# Tuning a nanobody against a Caulobacteraceae Hpt domain protein

Target, an Hpt domain-containing protein from Caulobacteraceae: MSTDPLAALKRRFLDRCREDHDRLTAGLAGEELDRLVHRLAGIAGSFGFVELGETAARIDMARSEGVMPSRGDLEALSRALEALRDPDRSGAR

Starting nanobody: QVQLVESGGGLVQTGGSLRLSCAASGRTSNIFEMGWFRQAPGKEREFVSSINLIRGSPFYANSVKGRFTISRDNAKNTVYLQMNSLKAEDTAVYYCAAEDLELLRASPEDEFHYWGQGTQVTVSS

Backbone model:
Amino acid sequence: MSTDPLAALKRRFLDRCREDHDRLTAGLAGEELDRLVHRLAGIAGSFGFVELGETAARIDMARSEGVMPSRGDLEALSRALEALRDPDRSGAR
Amino acid sequence: QVQLVESGGGLVQTGGSLRLSCAASGRTSNIFEMGWFRQAPGKEREFVSSINLIRGSPFYANSVKGRFTISRDNAKNTVYLQMNSLKAEDTAVYYCAAEDLELLRASPEDEFHYWGQGTQVTVSS
Repeated sequence: MSTDPLAALKRRFLDRCREDHDRLTAGLAGEELDRLVHRLAGIAGSFGFVELGETAARIDMARSEGVMPSRGDLEALSRALEALRDPDRSGAR
Repeated sequence: QVQLVESGGGLVQTGGSLRLSCAASGRTSNIFEMGWFRQAPGKEREFVSSINLIRGSPFYANSVKGRFTISRDNAKNTVYLQMNSLKAEDTAVYYCAAEDLELLRASPEDEFHYWGQGTQVTVSS
């Protein structure tokens, strides 16, 4: 059990990312996907997951402008979330 | 530990405008997202709009895009919803909601942790 308050918050964020990845792989689409992306763009960088946050921000911006996000960005989002499920890559042990 | 107080509701004709305010007080330092939901009689509560307080990025439900604008004043812990081109379908009680980083959950259901008491918006023809 961690006594570091920041580590506990990061762990909860990573739990959320795991759920987000599960929803993506189950076919999440439309407005619900857009909300998921918006939330990731808003907080991922605060936990040091800069690439995840930047990828989410690109998708979020495209959708806010009525533009289809690139397939590459959507695939990068899914891969980034998948990678965070691995404790060695997320910094969780 | 966080209180949300809405204001600005009222009666307006179709095509009109209203501006809602939501002031947050209490232990607000970890509030990172604030937004609006609405509930019409006999319907489920539905998401309207939210804004990230760290980046300032807004998000809108498809039904209100182009008509509603959400904004923030972090110094006052207040968010605003400017509602233009109002339609009868926008008639509802509008609820302010906030998400606390310390209460972040793995499940996206019930993502918002604090709720106001609501303000009535009525759009008449």

The site lies on the target's helices. It combines arginines (Arg12, Arg16, Arg23, Arg35, Arg39), nonpolar side chains (Leu9, Phe13, Ile43, Phe47), a stretch around His38 and Gly42, and acidic residues such as Glu19, Glu31 and Asp34. Numbering runs sequentially along each chain, without an antibody numbering scheme.

All structures and outcomes here are computed, and none has been checked by experiment. Each variant is compared with the parent sequence, meaning the best design so far. Changes are always to the nanobody, and residues of its partner are marked "target".

## 1. What do Phe59 to Gln and Ala106 to Trp do?

Result: The variant scores below the parent sequence. In CDR2, Phe59 rests against target Asp34, Arg35 and His38. Gln keeps the last two and hydrogen-bonds to the Asp34 backbone, while CDR3 position 106 shifts from target Asp15 to Glu19. The nanobody's framework Phe47 also loses target Arg35. A new hydrogen bond may be poor compensation for lost aromatic packing.

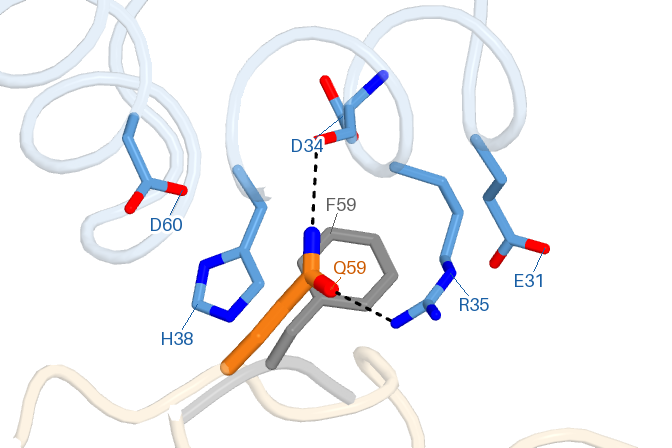
Phe59 to Gln near target Asp34, Arg35 and His38, with the old side chain gray, the new one orange and target residues blue. Dashes in these pictures mark polar contacts in a single prediction; only those that persist from model to model count as bonds in the text.

## 2. How does Glu99 to Gly fare with Pro108 to Gln?

Result: This CDR3 pair comes out behind in the prediction. Gly99 gives up the salt bridges to target Arg16 and Arg39, and Leu104 loses target Phe13. Gln108 stays against target Arg23 and adds a hydrogen bond to target Asp20. The missing negative charge is a likely cost on so basic a surface.

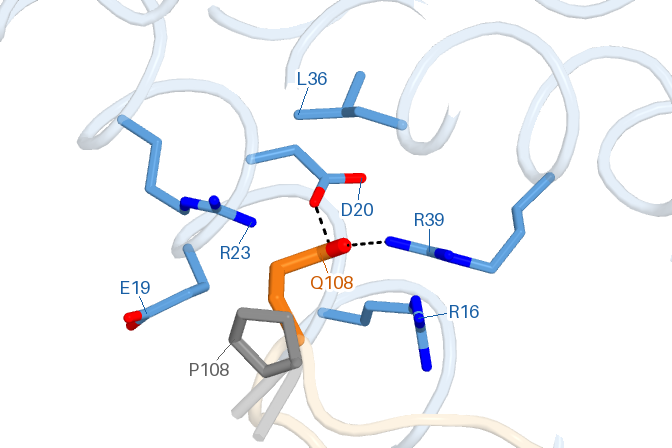
Pro108 to Gln near target Asp20 and Arg23.

## 3. What follows from Phe32 to Leu, Ser57 to Pro, Leu104 to Tyr and Arg105 to Asp?

Result: The variant scores far below the parent sequence, and the model cannot place it reliably. In the parent, CDR1 Phe32 meets target Ile43, CDR3 Leu104 meets target Phe13, and the Arg105 backbone bonds to target Arg16. Reshaping both nonpolar contacts may spoil the fit, as could a proline in CDR2.

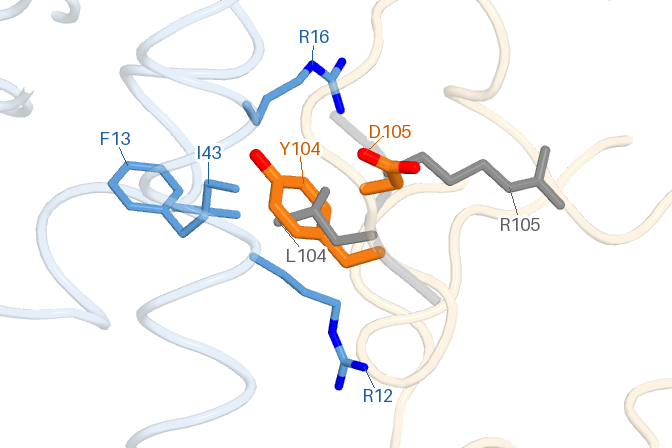
Leu104 to Tyr and Arg105 to Asp, overlaid on the parent's pose near target Phe13 and Arg16.

## 4. What about Asn52 to Arg, Ser57 to Ala, Ser107 to Ala and Glu111 to Phe?

Result: A much weaker binder is expected, with no dependable docking position. Both serines only graze the target, but CDR3 Glu111 pairs with target Arg16, Arg35 and Arg39, which Phe cannot do. Arg52 could also crowd target Gly42, where the smaller Asn sits in CDR2.

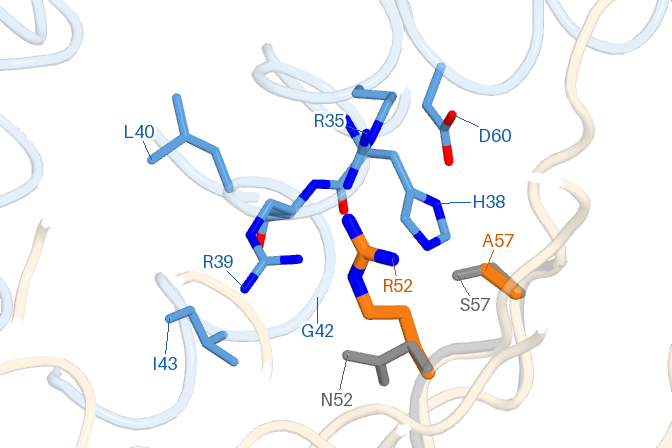
Asn52 to Arg and Ser57 to Ala, overlaid on the parent's pose near target His38, Gly42 and Asp60.

## 5. How do Ser57 to Tyr, Glu99 to Gly, Leu101 to Trp and Arg105 to Leu combine?

Result: They are predicted to diminish binding sharply, leaving the complex uncertain. Gly again removes the charge at 99, while Trp adds bulk where CDR3 Leu101 meets target Phe47. Either may contribute, but the four changes cannot be separated.

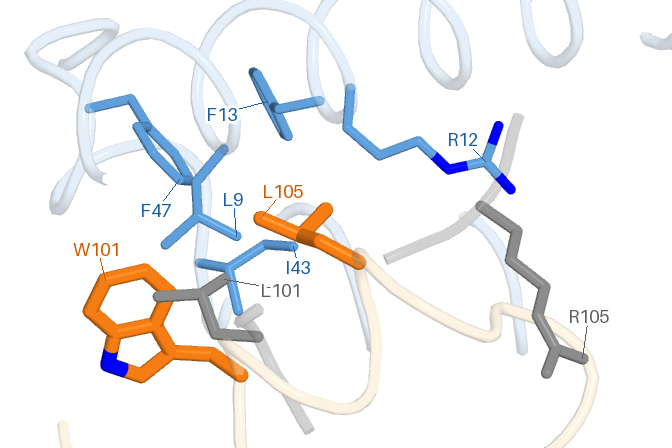
Leu101 to Trp and Arg105 to Leu near target Arg12, Ile43 and Phe47.

## 6. What happens with Ser57 to Asp and Glu99 to Val?

Result: The pair falls far behind in the prediction, with no trustworthy binding arrangement. Val cannot form salt bridges with target Arg16 and Arg39. Ser57 lies at the edge of target His38 and Asp60, so an Asp there might also be repelled by the latter.

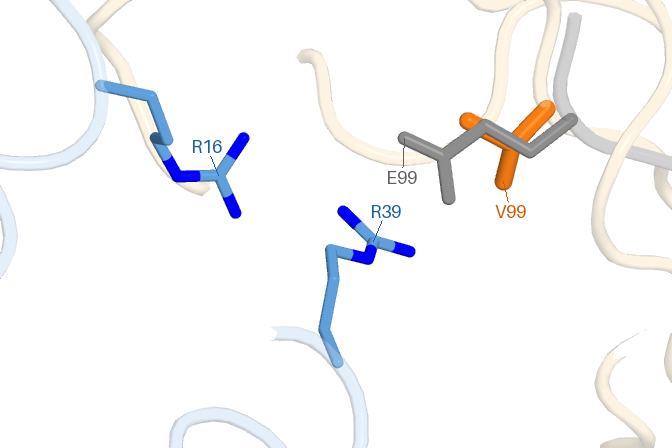
Glu99 to Val near target Arg16 and Arg39.

## 7. Where do Leu104 to Gln and Pro108 to Trp lead?

Result: This variant scores well below the parent sequence. Gln104 trades contact with target Phe13 for a hydrogen bond to target Arg39. Trp108 lies against target Glu19 as well as Arg23. Despite these additions, losing leucine's nonpolar contact or proline's loop restraint may cost more.

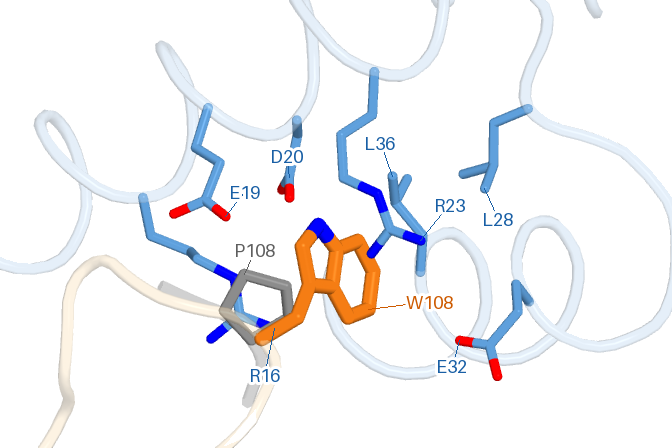
Pro108 to Trp near target Glu19 and Arg23.

## 8. What is the effect of Glu99 to Asp with Leu101 to Tyr?

Result: The variant is expected to be a weaker binder. The shorter Asp99 keeps target Arg39 but loses Arg16. Tyr101 leaves target Phe47 for Leu9 and Ile43, while Leu104 picks up target Phe47 and the Glu111 backbone bonds to target Arg39. Reach may matter at 99, although the tyrosine clouds that inference.

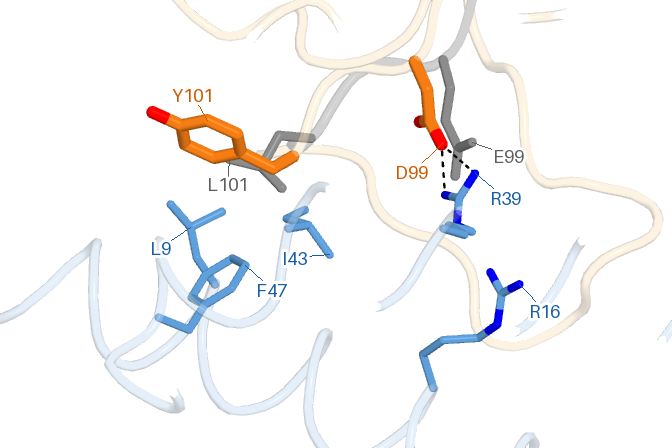
Leu101 to Tyr and Glu99 to Asp near target Leu9, Ile43, Arg16 and Arg39.

## 9. How do Ile54 to Asn and Leu101 to Met compare?

Result: They score about level with the parent sequence, which is retained. CDR2 position 54 loses its faint contact with target Gly42, Ile43 and Ser46. The flexible, nonpolar Met101 keeps target Phe47 and adds Ile43. These effects may be small or may cancel.

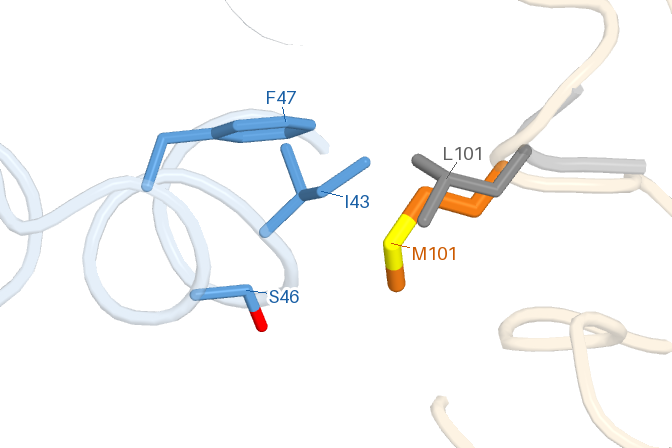
Leu101 to Met near target Ile43 and Phe47.

## 10. What comes of Ile54 to Thr, Phe59 to Asn, Glu99 to Lys and Ala106 to Val?

Result: Predicted binding drops steeply, and the nanobody's placement is unresolved. Lys99 would bring positive charge toward target Arg16 and Arg39, while Asn59 removes the ring lying against target Arg35 and His38. Both are plausible causes.

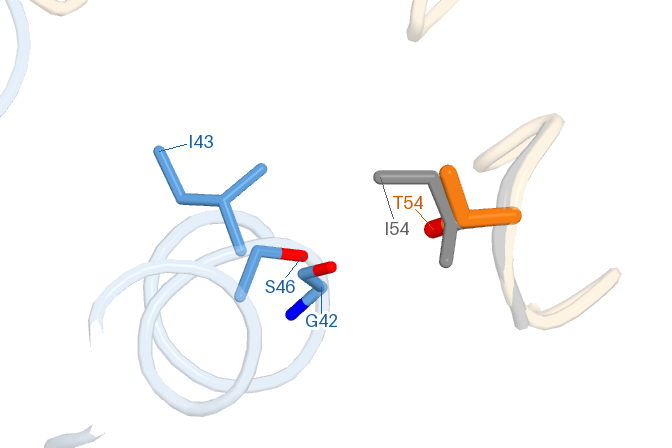
Ile54 to Thr, overlaid on the parent's pose near target Gly42, Ile43 and Ser46.

## 11. What do Asn52 to Leu, Ala106 to Asn, Pro108 to Glu and Phe112 to Asp bring?

Result: The variant scores far below the parent sequence and has no reliable modelled orientation. In the parent, Pro108 touches target Arg23 and CDR3 Phe112 skims target Arg35 and Arg39. Placing acids near arginines is apparently not enough. The loop may depend on the replaced residues, or Leu52 may fit poorly beside target Gly42.

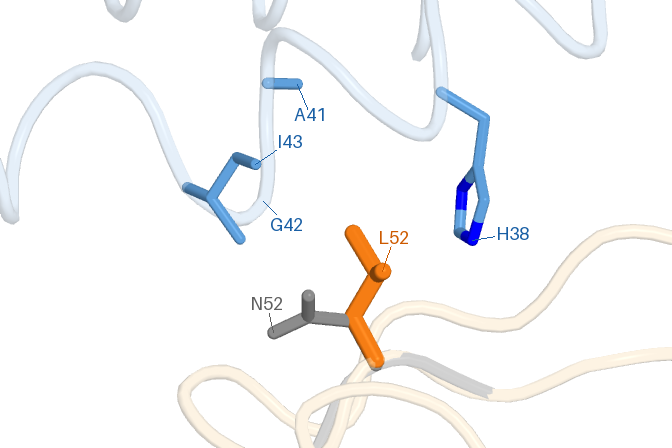
Asn52 to Leu, overlaid on the parent's pose near target His38 and Gly42.

## 12. What happens with Leu103 to Phe and Arg105 to Gly?

Result: The prediction is essentially unchanged, so the parent sequence stays. Neither residue at CDR3 position 103 holds a lasting target contact. Gly105 loses the backbone hydrogen bond to target Arg16, while Leu101 gains target Ile43. The arginine at 105 therefore seems dispensable.

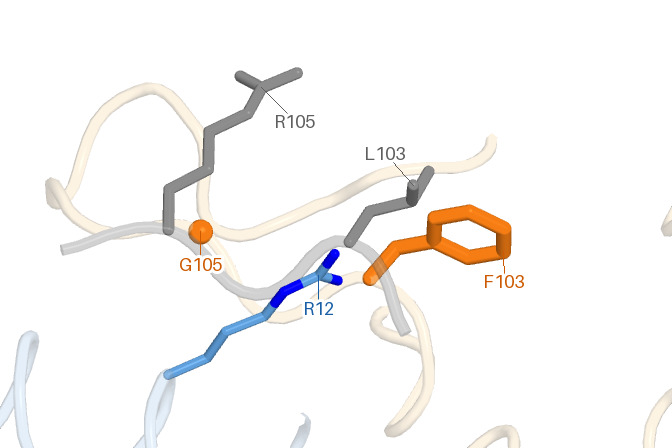
Arg105 to Gly and Leu103 to Phe near target Arg12.

## 13. How does Glu33 to Gln fare with Leu104 to Trp?

Result: A far weaker binder is expected, and its position is uncertain. CDR1 Glu33 hydrogen-bonds to target His38; Gln could do so too, but lacks the charge. Trp104 may be too large for leucine's place beside target Phe13.

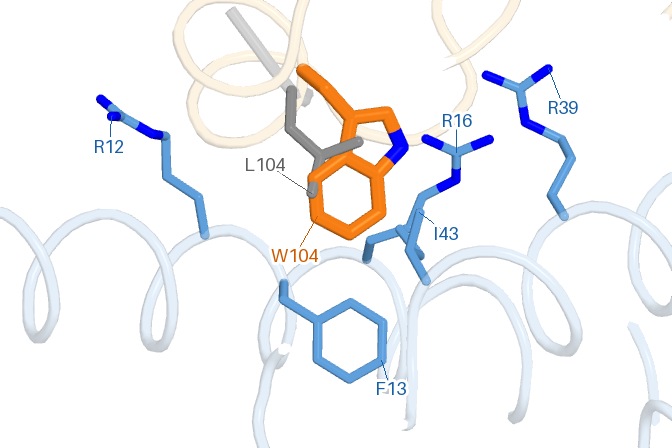
Leu104 to Trp, overlaid on the parent's pose near target Phe13 and Arg16.

## 14. What follows from Ser50 to Arg and Phe112 to Pro?

Result: The pair comes out far behind in the prediction, without a credible docked structure. CDR2 Ser50 only brushes target His38, and Phe112 is similarly peripheral. Still, Arg50 would add bulk and positive charge near a basic helix, and Pro112 could distort CDR3.

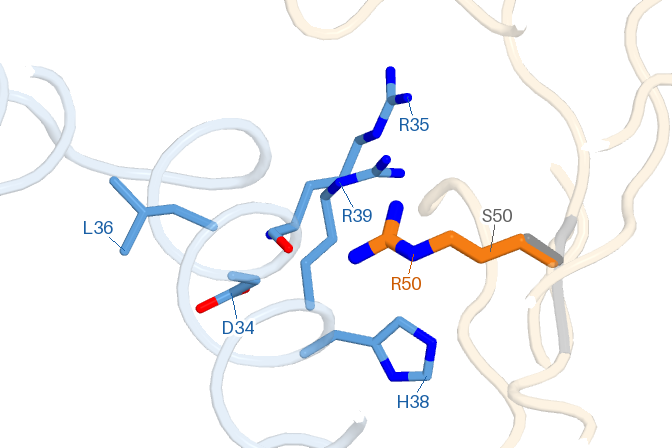
Ser50 to Arg, overlaid on the parent's pose near target Arg35, His38 and Arg39.

## 15. What is the effect of Arg105 to Ser with Glu111 to Asp?

Result: These changes are predicted to boost binding, and both enter the parent sequence. Asp111 keeps salt bridges to target Arg16 and Arg39 but loses Arg35, and Ser105 only grazes target Arg16. The contacts alone do not explain the gain. Removing positive charge near the arginines might help, but Gly105 brought no gain in variant 12, so the shorter acid or the serine itself may matter.

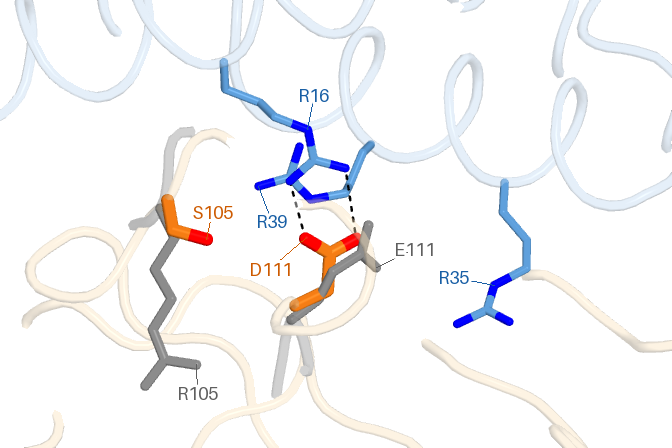
Glu111 to Asp and Arg105 to Ser near target Arg16, Arg35 and Arg39.

## 16. How do Met34 to Ile, Asn52 to Ser, Leu101 to Tyr and Leu103 to Phe combine?

Result: The variant scores above the parent sequence, and all four changes carry forward. Tyr101 spans target Leu9 and Phe47, extending the nonpolar contact. Ser52 gives up this parent's hydrogen bond to the target Gly42 backbone, Phe103 skims target Arg12, and CDR1 Ile34 makes no lasting contact. Tyr101 is a plausible contributor, but its showing alongside Asp99 in variant 8 suggests that context matters.

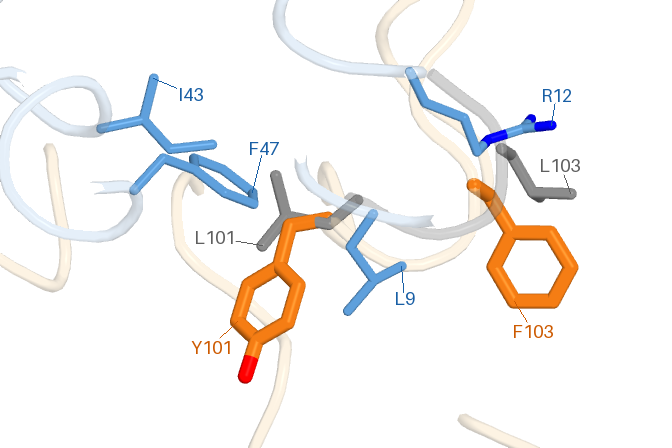
Leu101 to Tyr and Leu103 to Phe near target Leu9, Arg12 and Phe47.

## 17. What about Leu53 to Trp, Tyr101 to Leu, Ala106 to Gly and Asp111 to Glu?

Result: This variant is expected to bind much more weakly. Leu101 exchanges target Leu9 for Ile43, and Leu104 loses target Phe47. Glu111 forms a salt bridge with target Arg35 in place of Arg39. Contacts at CDR2 position 53 remain absent and those at 106 faint, which points toward the two reversions, though indirect effects are possible.

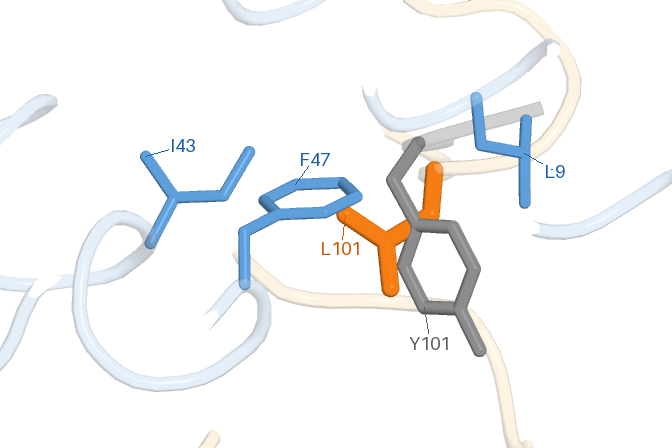
Tyr101 to Leu near target Leu9, Ile43 and Phe47.

## 18. Where do Tyr101 to Ser and Pro108 to Ser lead?

Result: They are predicted to diminish binding greatly. Ser101 loses target Phe47 and scarcely reaches Leu9 and Ile43. Pro108, which in this parent lies against target Arg16, Glu19 and Arg23, gives way to a serine that hydrogen-bonds to the last two. Again, new polar bonds appear unable to replace close packing.

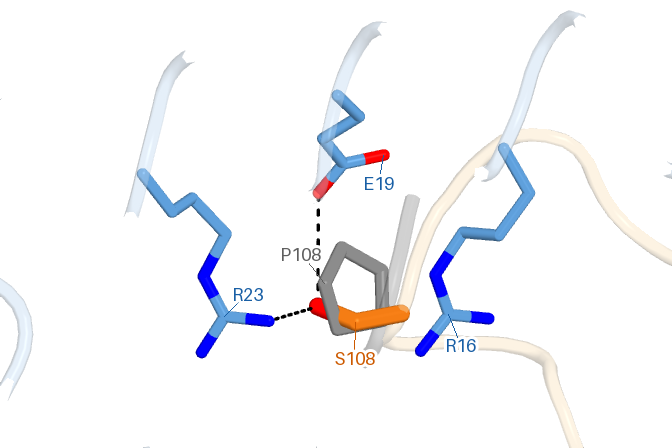
Pro108 to Ser near target Arg16, Glu19 and Arg23.

## What does this target want from a binder?

The best design is variant 16, which scores far above the start and has a confidently predicted interface. It carries Ile34, Ser52, Tyr101, Phe103, Ser105 and Asp111.

Final nanobody: QVQLVESGGGLVQTGGSLRLSCAASGRTSNIFEIGWFRQAPGKEREFVSSISLIRGSPFYANSVKGRFTISRDNAKNTVYLQMNSLKAEDTAVYYCAAEDYEFLSASPEDDFHYWGQGTQVTVSS

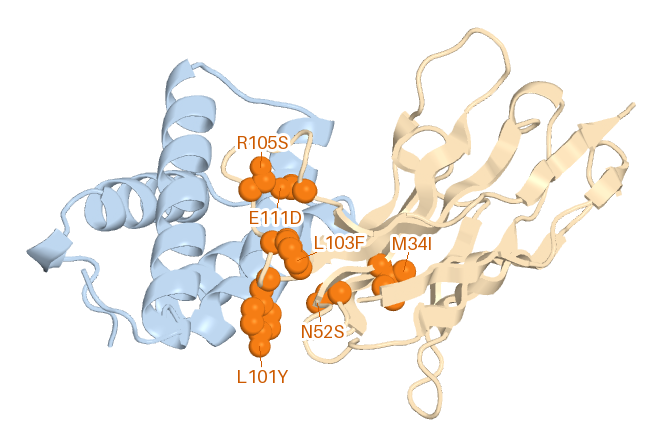
The final complex, with the target pale blue, the nanobody pale orange and side chains that differ from the start as orange spheres.

The predictions favor CDR3 acids facing the target's arginines: Glu99 paired with target Arg39, and Asp111 with target Arg16 and Arg39. They also favor nonpolar cover, with Tyr101 against target Leu9 and Phe47, Leu104 against target Phe13 and Phe47, and a compact Pro108 beside target Arg16, Glu19 and Arg23.

Outside CDR3, the favored design keeps aromatic rings at Phe32, against target Arg39 and Ile43, and at Phe59, against target Asp34, Arg35 and His38. Glu33 supplies a hydrogen bond to target His38. Positions 103 and 105 appear more tolerant.

Since every variant combines changes, the case for any single residue is an inference. Overall, the predictions argue against removing the acids at 99 and 111, putting large residues at 50 or 52, enlarging Leu104, or trading packed side chains for polar ones just to gain a hydrogen bond.